User: Here is the target, an Hpt domain-containing protein from Aureimonas ureilytica: MKMSSCSQDLPVFDRTILLTNCGGDETLVGEIEGLLLAQLSVARRSLREVAPDERMGIAHALKGTARSCGALRLGDLAARLEGEPEAEENVASVTEAILSLEETLRADLACVTGAG

And here is the starting design, an 84-residue minibinder: MSKKISREEILKAIDEIEEEGKDNPIVQRLARLAKSRLENPKFIDQALILIKLAIEILKIQGEPPSEEVEELYEAIEEYLDEKQ

Modelled complex:
């Protein structure tokens, strides 16, 4: 069992998880990455504007989707925000993780589409 | 055996997701993958992961899912958490 409590030890994006969940279908991976990018943009902006009880719902959705798609760092930080939604450092940590994931997904999506 | 999910229950769940996501090509493709996994009983957990992902995509792109689909989502989350 891992004893690490630091989310920085988790990958920003484990593409193997998403690819496995997509049955090896690279086209489906790219389509889901695009949808995730849209969700991340909305969530990042919403977290700056909403009250803590609304943060819980956003965090819950981010946690589930992030874990299903292999974004383990964001998934862990979203779980912390869900548990302590009034902690501003948790909002900041999730926002930073979203930005890192957005960068990674854009790079991967460019490779998947062959658009370069 | 309180956490067993039968093949019949999984197939019913896929039918409900297909109906709620009938205009969503990604949901339809994930549902087809889940059905394919069910052809072999040892891949039931993978089918549940695919169903979970399909529901997440539906939530991102669609109308709020039905109460029945939300309950299914939470049951799958609980089941998968217990297997970690």
């Amino acid at each position: 069992m891992k004893m690490s409590s630091c989310s920085q030890d988790l990958p920003v994006f484990d593409r193997t998880i998403l690819l496995t969940n997509c049955g090896g279908d690279e086209t489906l991976v790219g389509e889901i990455e695009g949808l995730l990018l849209a969700q991340l943009s909305v969530a990042r902006r919403s977290l700056r504007e909403v009250a803590p009880d609304e943060r819980m719902g956003i965090a819950h959705a981010l946690k589930g989707t992030a874990r299903s798609c292999g974004a383990l760092r964001l998934g862990d930080l979203a779980a912390r925000l869900e548990g302590e939604p009034e902690a501003e450092e948790n909002v900041a940590s999730v926002t930073e993780a979203i930005l890192s994931l957005e960068e990674t997904l854009r790079a991967d999506l460019a490779c998947v589409t062959g658009a370069g | 055996m309180s956490k067993k999910i039968s093949r019949e229950e999984i197939l019913k769940a896929i039918d409900e997701i297909e109906e709620e996501g009938k205009d969503n090509p990604i949901v339809q493709r994930l549902a087809r993958l889940a059905k394919s996994r069910l052809e072999n009983p040892k891949f039931i957990d993978q089918a549940l992961i695919l169903i979970k992902l399909a529901i997440e995509i539906l939530k991102i792109q669609g109308e709020p899912p039905s109460e029945e689909v939300e309950e299914l989502y939470e049951a799958i989350e609980e089941y998968l958490d217990e297997k970690q």

Where do they meet?

Model: Mainly the binder's second and third helices lie against a largely helical site. The target offers acidic Asp25 and Glu31, hydrophobic Leu28, Ile32 and Leu35, and a stretch of small residues at Gly64, Thr65 and Ser68. All structures and binding outcomes here are computed predictions, not measurements.

User: What would you expect R29Y to do to binding?

Model: Probably weaken it greatly. In helix 2, binder Arg29 forms salt bridges with target Asp25 and Glu31 and rests against Leu28. Tyrosine yields no reliable pose, perhaps because a bulky, uncharged ring suits this acidic patch poorly.

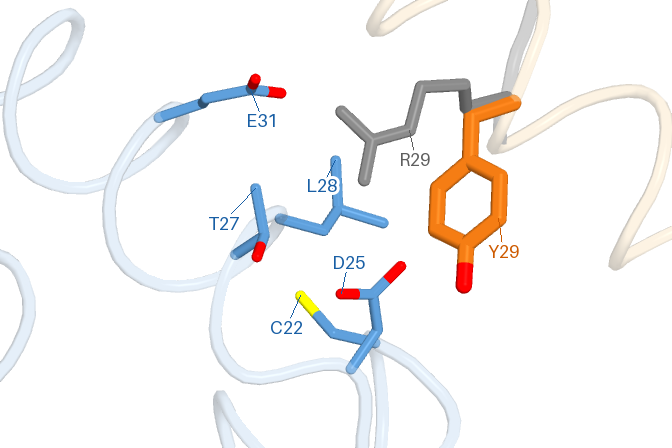
R29Y laid onto the earlier pose by target Asp25, Leu28 and Glu31, with the old side chain gray, the new one orange and target residues blue. Only one of the repeated predictions is pictured each time, with dashes for its possible hydrogen bonds; the discussion ignores those that don't recur across predictions.

User: Should I prioritize R29K?

Model: No particular reason; predicted binding is about unchanged. Binder Lys29 keeps the contact with target Leu28 but loses the salt bridges, so a flexible, positive side chain may be enough here.

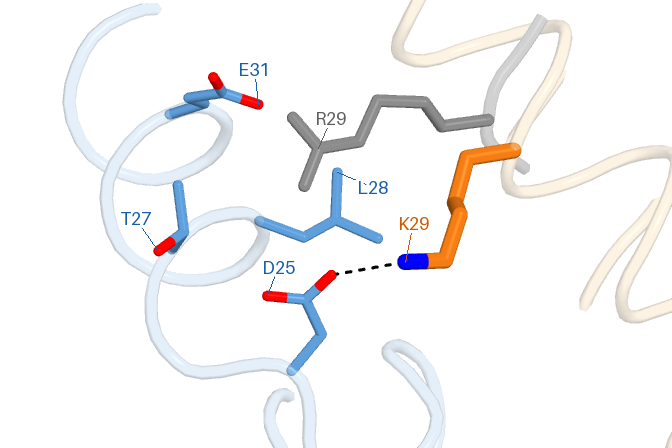
R29K near target Asp25, Leu28 and Glu31.

User: What happens to binding with Q61L?

Model: It is predicted to rise, making this the new baseline. Binder Gln61, in helix 3, leans on target Leu35, whereas leucine only grazes it. However, binder Leu30 now meets target Ile32, so the benefit may be indirect.

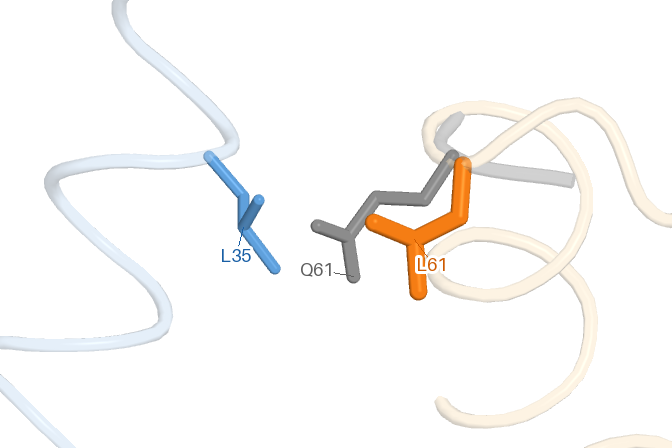
Q61L beside target Leu35.

User: Is E67K affinity-enhancing, affinity-reducing or neutral?

Model: About neutral in the model, so the baseline stays. Binder position 67, in helix 4, has no lasting contact with the target with either charge.

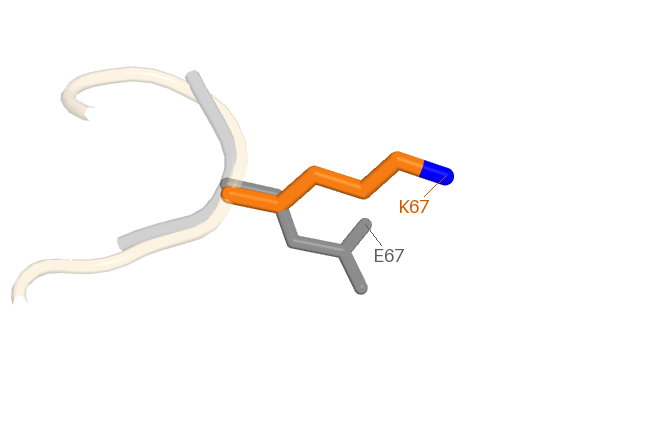
E67K, with no target residue close enough to draw.

User: What do you expect from I57K?

Model: Probably much weaker binding. Binder Ile57, in helix 3, nestles against target Ile32 and Leu35. Lysine lies against target Gln39 instead, the pose shifts, and binder Leu30 loses target Ile32. A charge seems unwelcome on this hydrophobic patch.

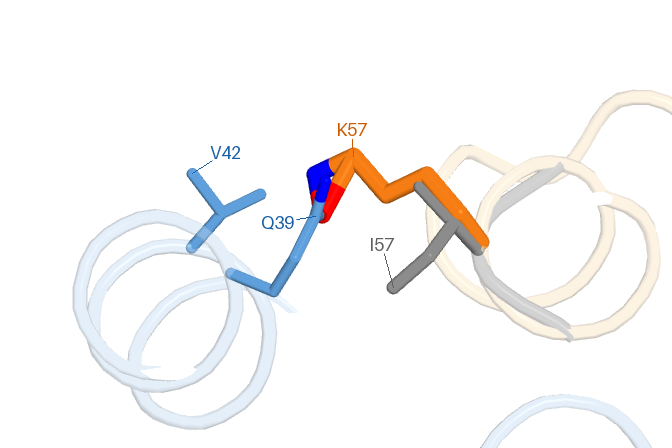
I57K near target Gln39 and Val42, with the old binder laid onto the new pose.

User: Is L61R worth prioritizing?

Model: No; predicted binding falls. Both side chains only brush target Leu35, so the contacts don't explain the drop.

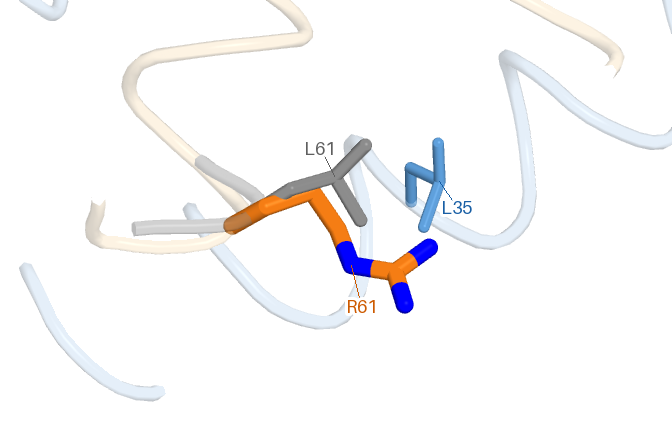
L61R beside target Leu35.

User: What happens with I26Y, R29Q and K52S together?

Model: Binding likely drops sharply. Binder Ile26, in helix 2, touches target Leu28, Glu31, Ile32 and Leu35, while tyrosine reaches Leu35 and Ala38 in a shifted pose. Binder Gln29 lacks arginine's salt bridges. In helix 3, Ser52 loses lysine's hydrogen bonds to target Ser68 and the Gly64 backbone. No single edit can be blamed.

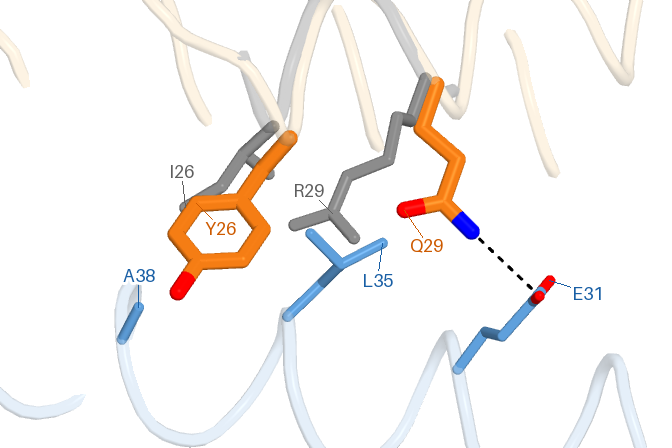
I26Y and R29Q near target Glu31, Leu35 and Ala38, with the old binder laid onto the new pose.

User: How would you classify L30R with E56M?

Model: Strongly affinity-reducing in the prediction, with no dependable pose. Arginine puts a charge where binder Leu30, in helix 2, meets target Ile32. Methionine cannot reproduce the hydrogen bonds from binder Glu56, in helix 3, to target Ser68 and the Thr65 backbone. Either could be responsible.

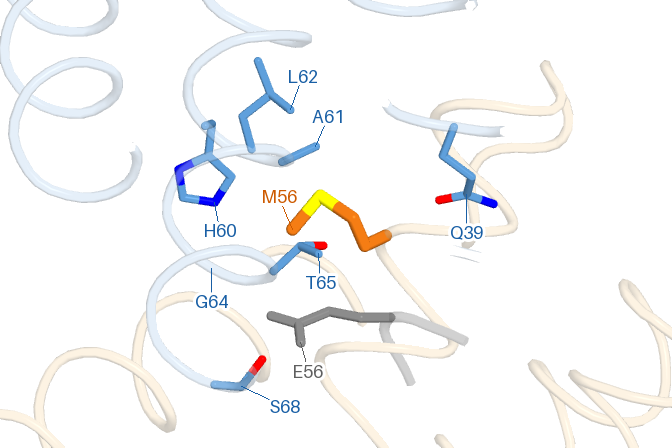
E56M near target Gly64, Thr65 and Ser68.

User: What should K52V, L53Q and E77Q do together?

Model: Probably weaken binding severely; no convincing pose emerges. Valine cannot make binder Lys52's hydrogen bonds, and glutamine turns polar where binder Leu53 sits against target Ser68. In helix 4, binder Glu77, which hydrogen-bonds to target His60, loses its charge. Their effects can't be separated here.

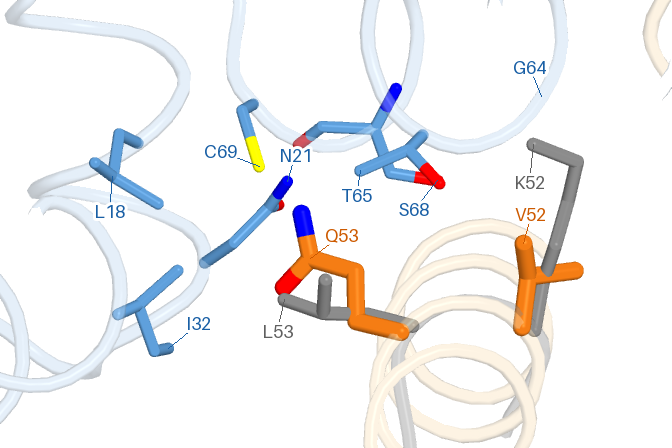
L53Q and K52V laid onto the earlier pose near target Ile32, Gly64 and Ser68.

User: Should I prioritize K52L?

Model: No; predicted binding falls steeply. Leucine loses the hydrogen bonds to target Gly64 and Ser68 and makes no stable contact. Binder Glu56 also loses its bond to target Ser68, suggesting that lysine's long reach and amino group support a shared polar network.

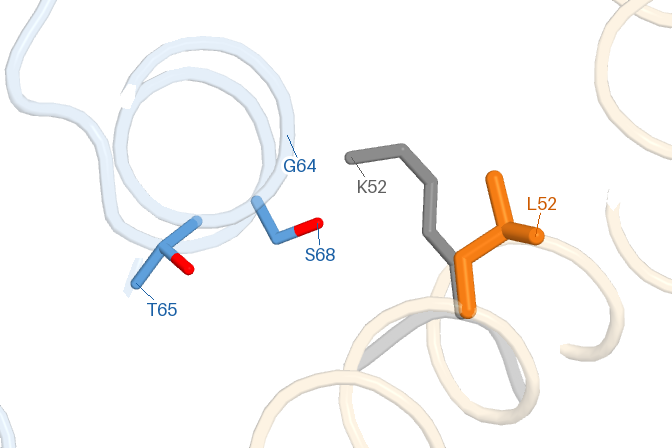
K52L near target Gly64, Thr65 and Ser68.

User: What happens when R29Y is paired with I49H?

Model: Binding likely falls a long way, with no trustworthy pose. Binder Ile49, in helix 3, only skims target Asn21. R29Y alone had the same effect on the starting design, so this says little about histidine.

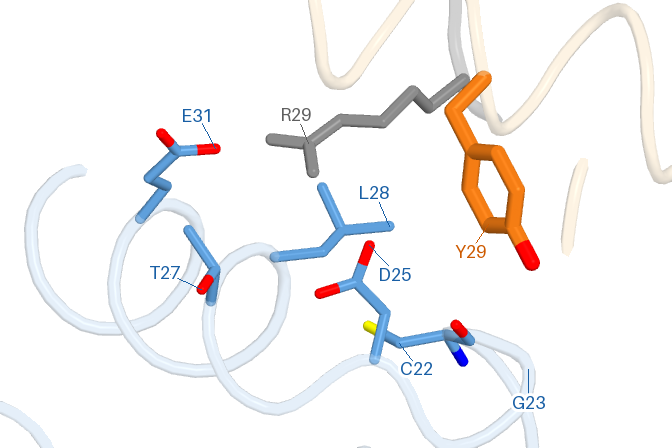
R29Y laid onto the earlier pose near target Asp25, Leu28 and Glu31.

User: How would you classify I26T, R29K and A47G together?

Model: Affinity-enhancing as modelled, and all three enter the baseline. Binder Thr26 trades isoleucine's broad packing for a hydrogen bond to target Glu31. Binder Lys29 keeps target Leu28 and a salt bridge to Glu31, though not to Asp25. Binder position 47, in helix 3, stays clear of the target. Pairing a hydroxyl and an amine with that carboxylate may help, but no edit is isolated as the cause.

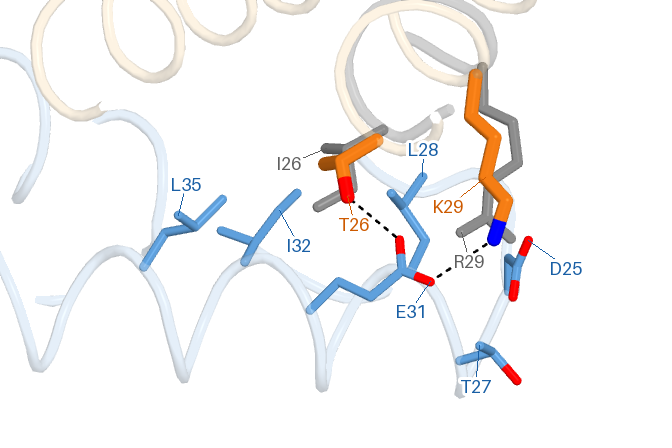
I26T and R29K near target Leu28, Glu31, Ile32 and Leu35.

User: What would you expect of R37I?

Model: Probably weaker binding. Binder Arg37, in helix 2, just reaches target Gly23, in a loop. Isoleucine makes no lasting contact, while binder Leu30 gains target Leu28. These small changes leave the decline unexplained.

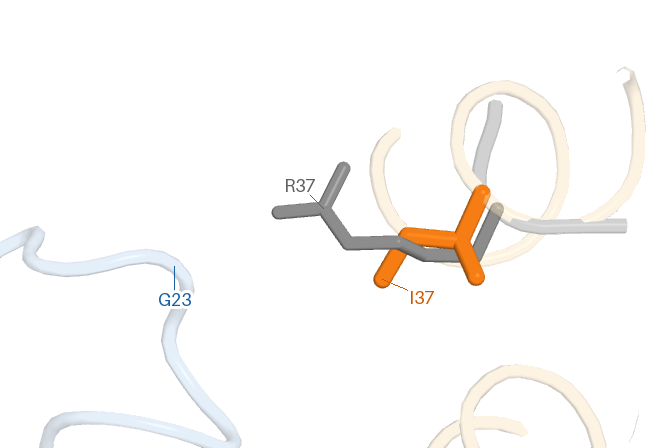
R37I near target Gly23.

User: Does L30Q deserve priority?

Model: No; computed binding is far weaker. Glutamine gives up target Ile32 and hydrogen-bonds to the backbone of target Asn21, while binder Ile57 loses target Leu35. The new bond apparently cannot make up for the lost hydrophobic packing.

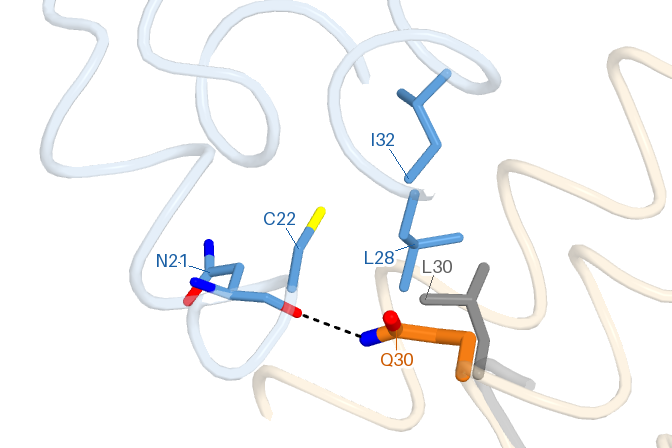
L30Q among target Asn21, Cys22, Leu28 and Ile32.

User: What happens with I60S and E77Q?

Model: Binding likely goes down sharply, and no reliable pose remains. Binder Ile60, in helix 3, covers target Leu35 and Gln39, which small, polar serine could hardly do. Binder Glu77 only brushes target His60, Lys63 and Gly64 in this baseline, so I suspect I60S, though it is untested alone.

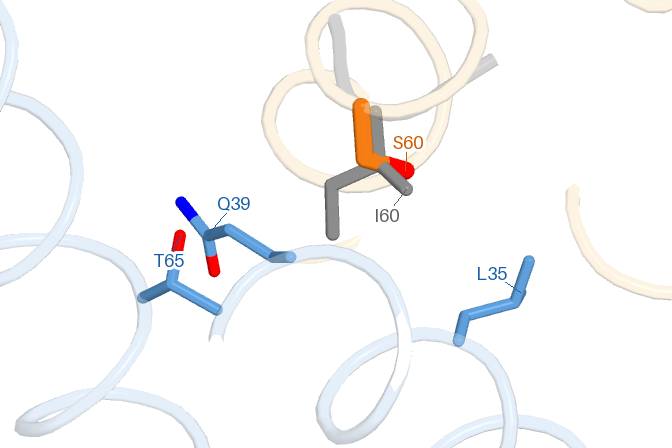
I60S laid onto the earlier pose near target Leu35, Gln39 and Thr65.

User: Where would you class K29L with I49V?

Model: As strongly affinity-reducing in the model, without a credible pose. Leucine cannot form binder Lys29's salt bridge to target Glu31, and valine shortens a side chain that barely reaches target Asn21. The result fits a need for positive charge at binder position 29, without isolating it.

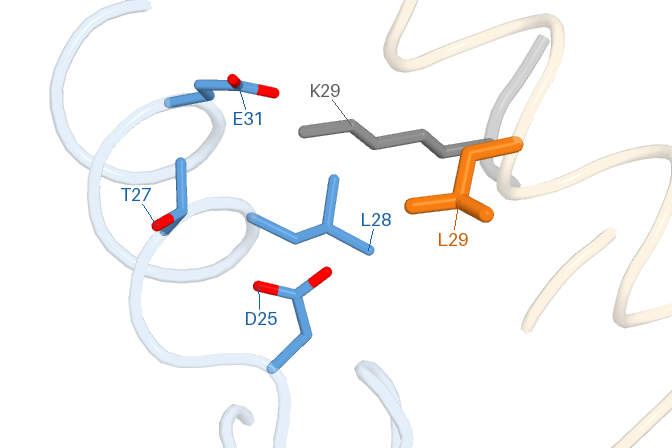
K29L laid onto the earlier pose near target Asp25, Leu28 and Glu31.

User: What do you expect E56N to do?

Model: Probably weaken binding greatly. Asparagine sits against target Ala61 and Thr65 without glutamate's hydrogen bonds to Thr65 and Ser68. Binder Lys52 also loses its bond to target Gly64. The shorter, neutral side chain seems unable to sustain the network.

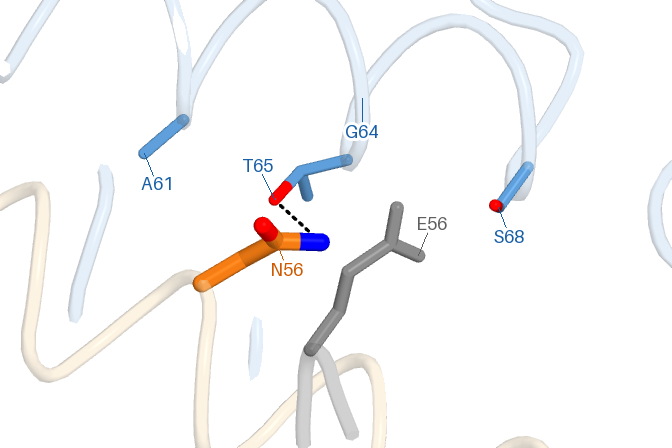
E56N near target Ala61, Gly64, Thr65 and Ser68.

User: Should I prioritize R37A with L50N?

Model: Yes; predicted binding rises, and both join the baseline. Binder Ala37 gives up arginine's light touch on target Gly23, while Asn50, in helix 3, grazes target Asn21 as leucine does. The gains lie nearby: binder Leu33 meets target Gly23, and binder Gln46 hydrogen-bonds to target Asn21. The pair may let this edge settle closer, but neither earns the credit alone.

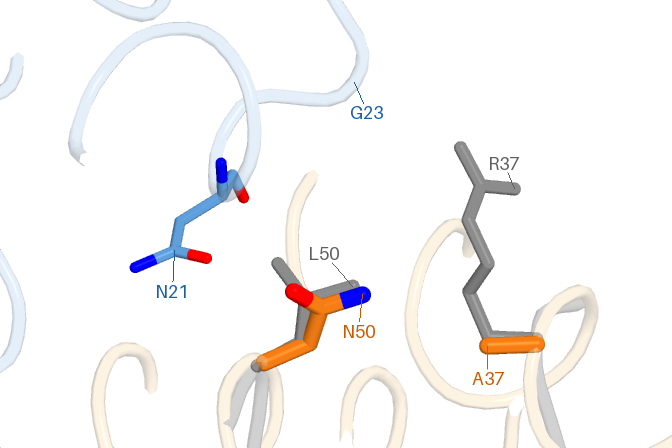
L50N and R37A near target Asn21 and Gly23.

User: Which design is best overall?

Model: The one carrying I26T, R29K, R37A, A47G, L50N and Q61L. It is predicted to bind far better than the start, with a confidently modelled interface: MSKKISREEILKAIDEIEEEGKDNPTVQKLARLAKSALENPKFIDQGLINIKLAIEILKILGEPPSEEVEELYEAIEEYLDEKQ

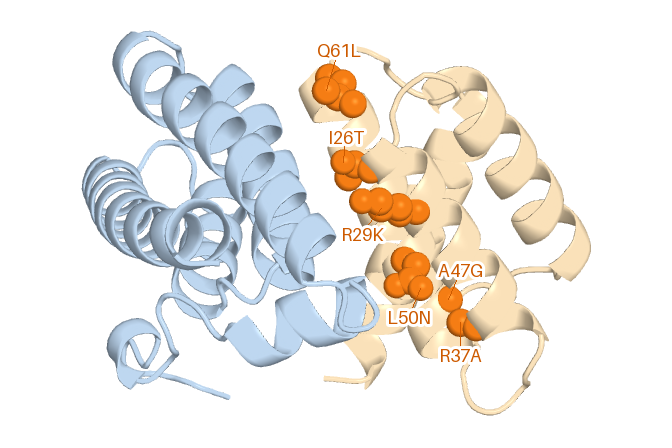
The final complex, with the target pale blue, the binder pale orange and side chains that differ from the start as orange spheres.

User: So what does this target want from a binder?

Model: The predictions favor hydrophobic side chains over target Ile32 and Leu35, supplied by binder Leu30 and Ile57 and, on less direct evidence, Leu53 and Ile60. They favor long, charged Lys52 and Glu56 on the binder, hydrogen-bonding to the target's Gly64, Thr65 and Ser68 stretch. Near target Glu31, they favor lysine or arginine at binder position 29, with Thr26 alongside in the best design. Leucine is preferred at binder position 61, for unclear reasons.

At the edges, binder Gln46 bonds to target Asn21, binder Glu74 and Glu77 to target His60, and binder Asp81 to target Arg67, though none is tested alone.

The predictions argue against polar or charged residues on the hydrophobic patch, shorter neutral replacements at binder positions 52 and 56, and uncharged residues, especially tyrosine, at binder position 29.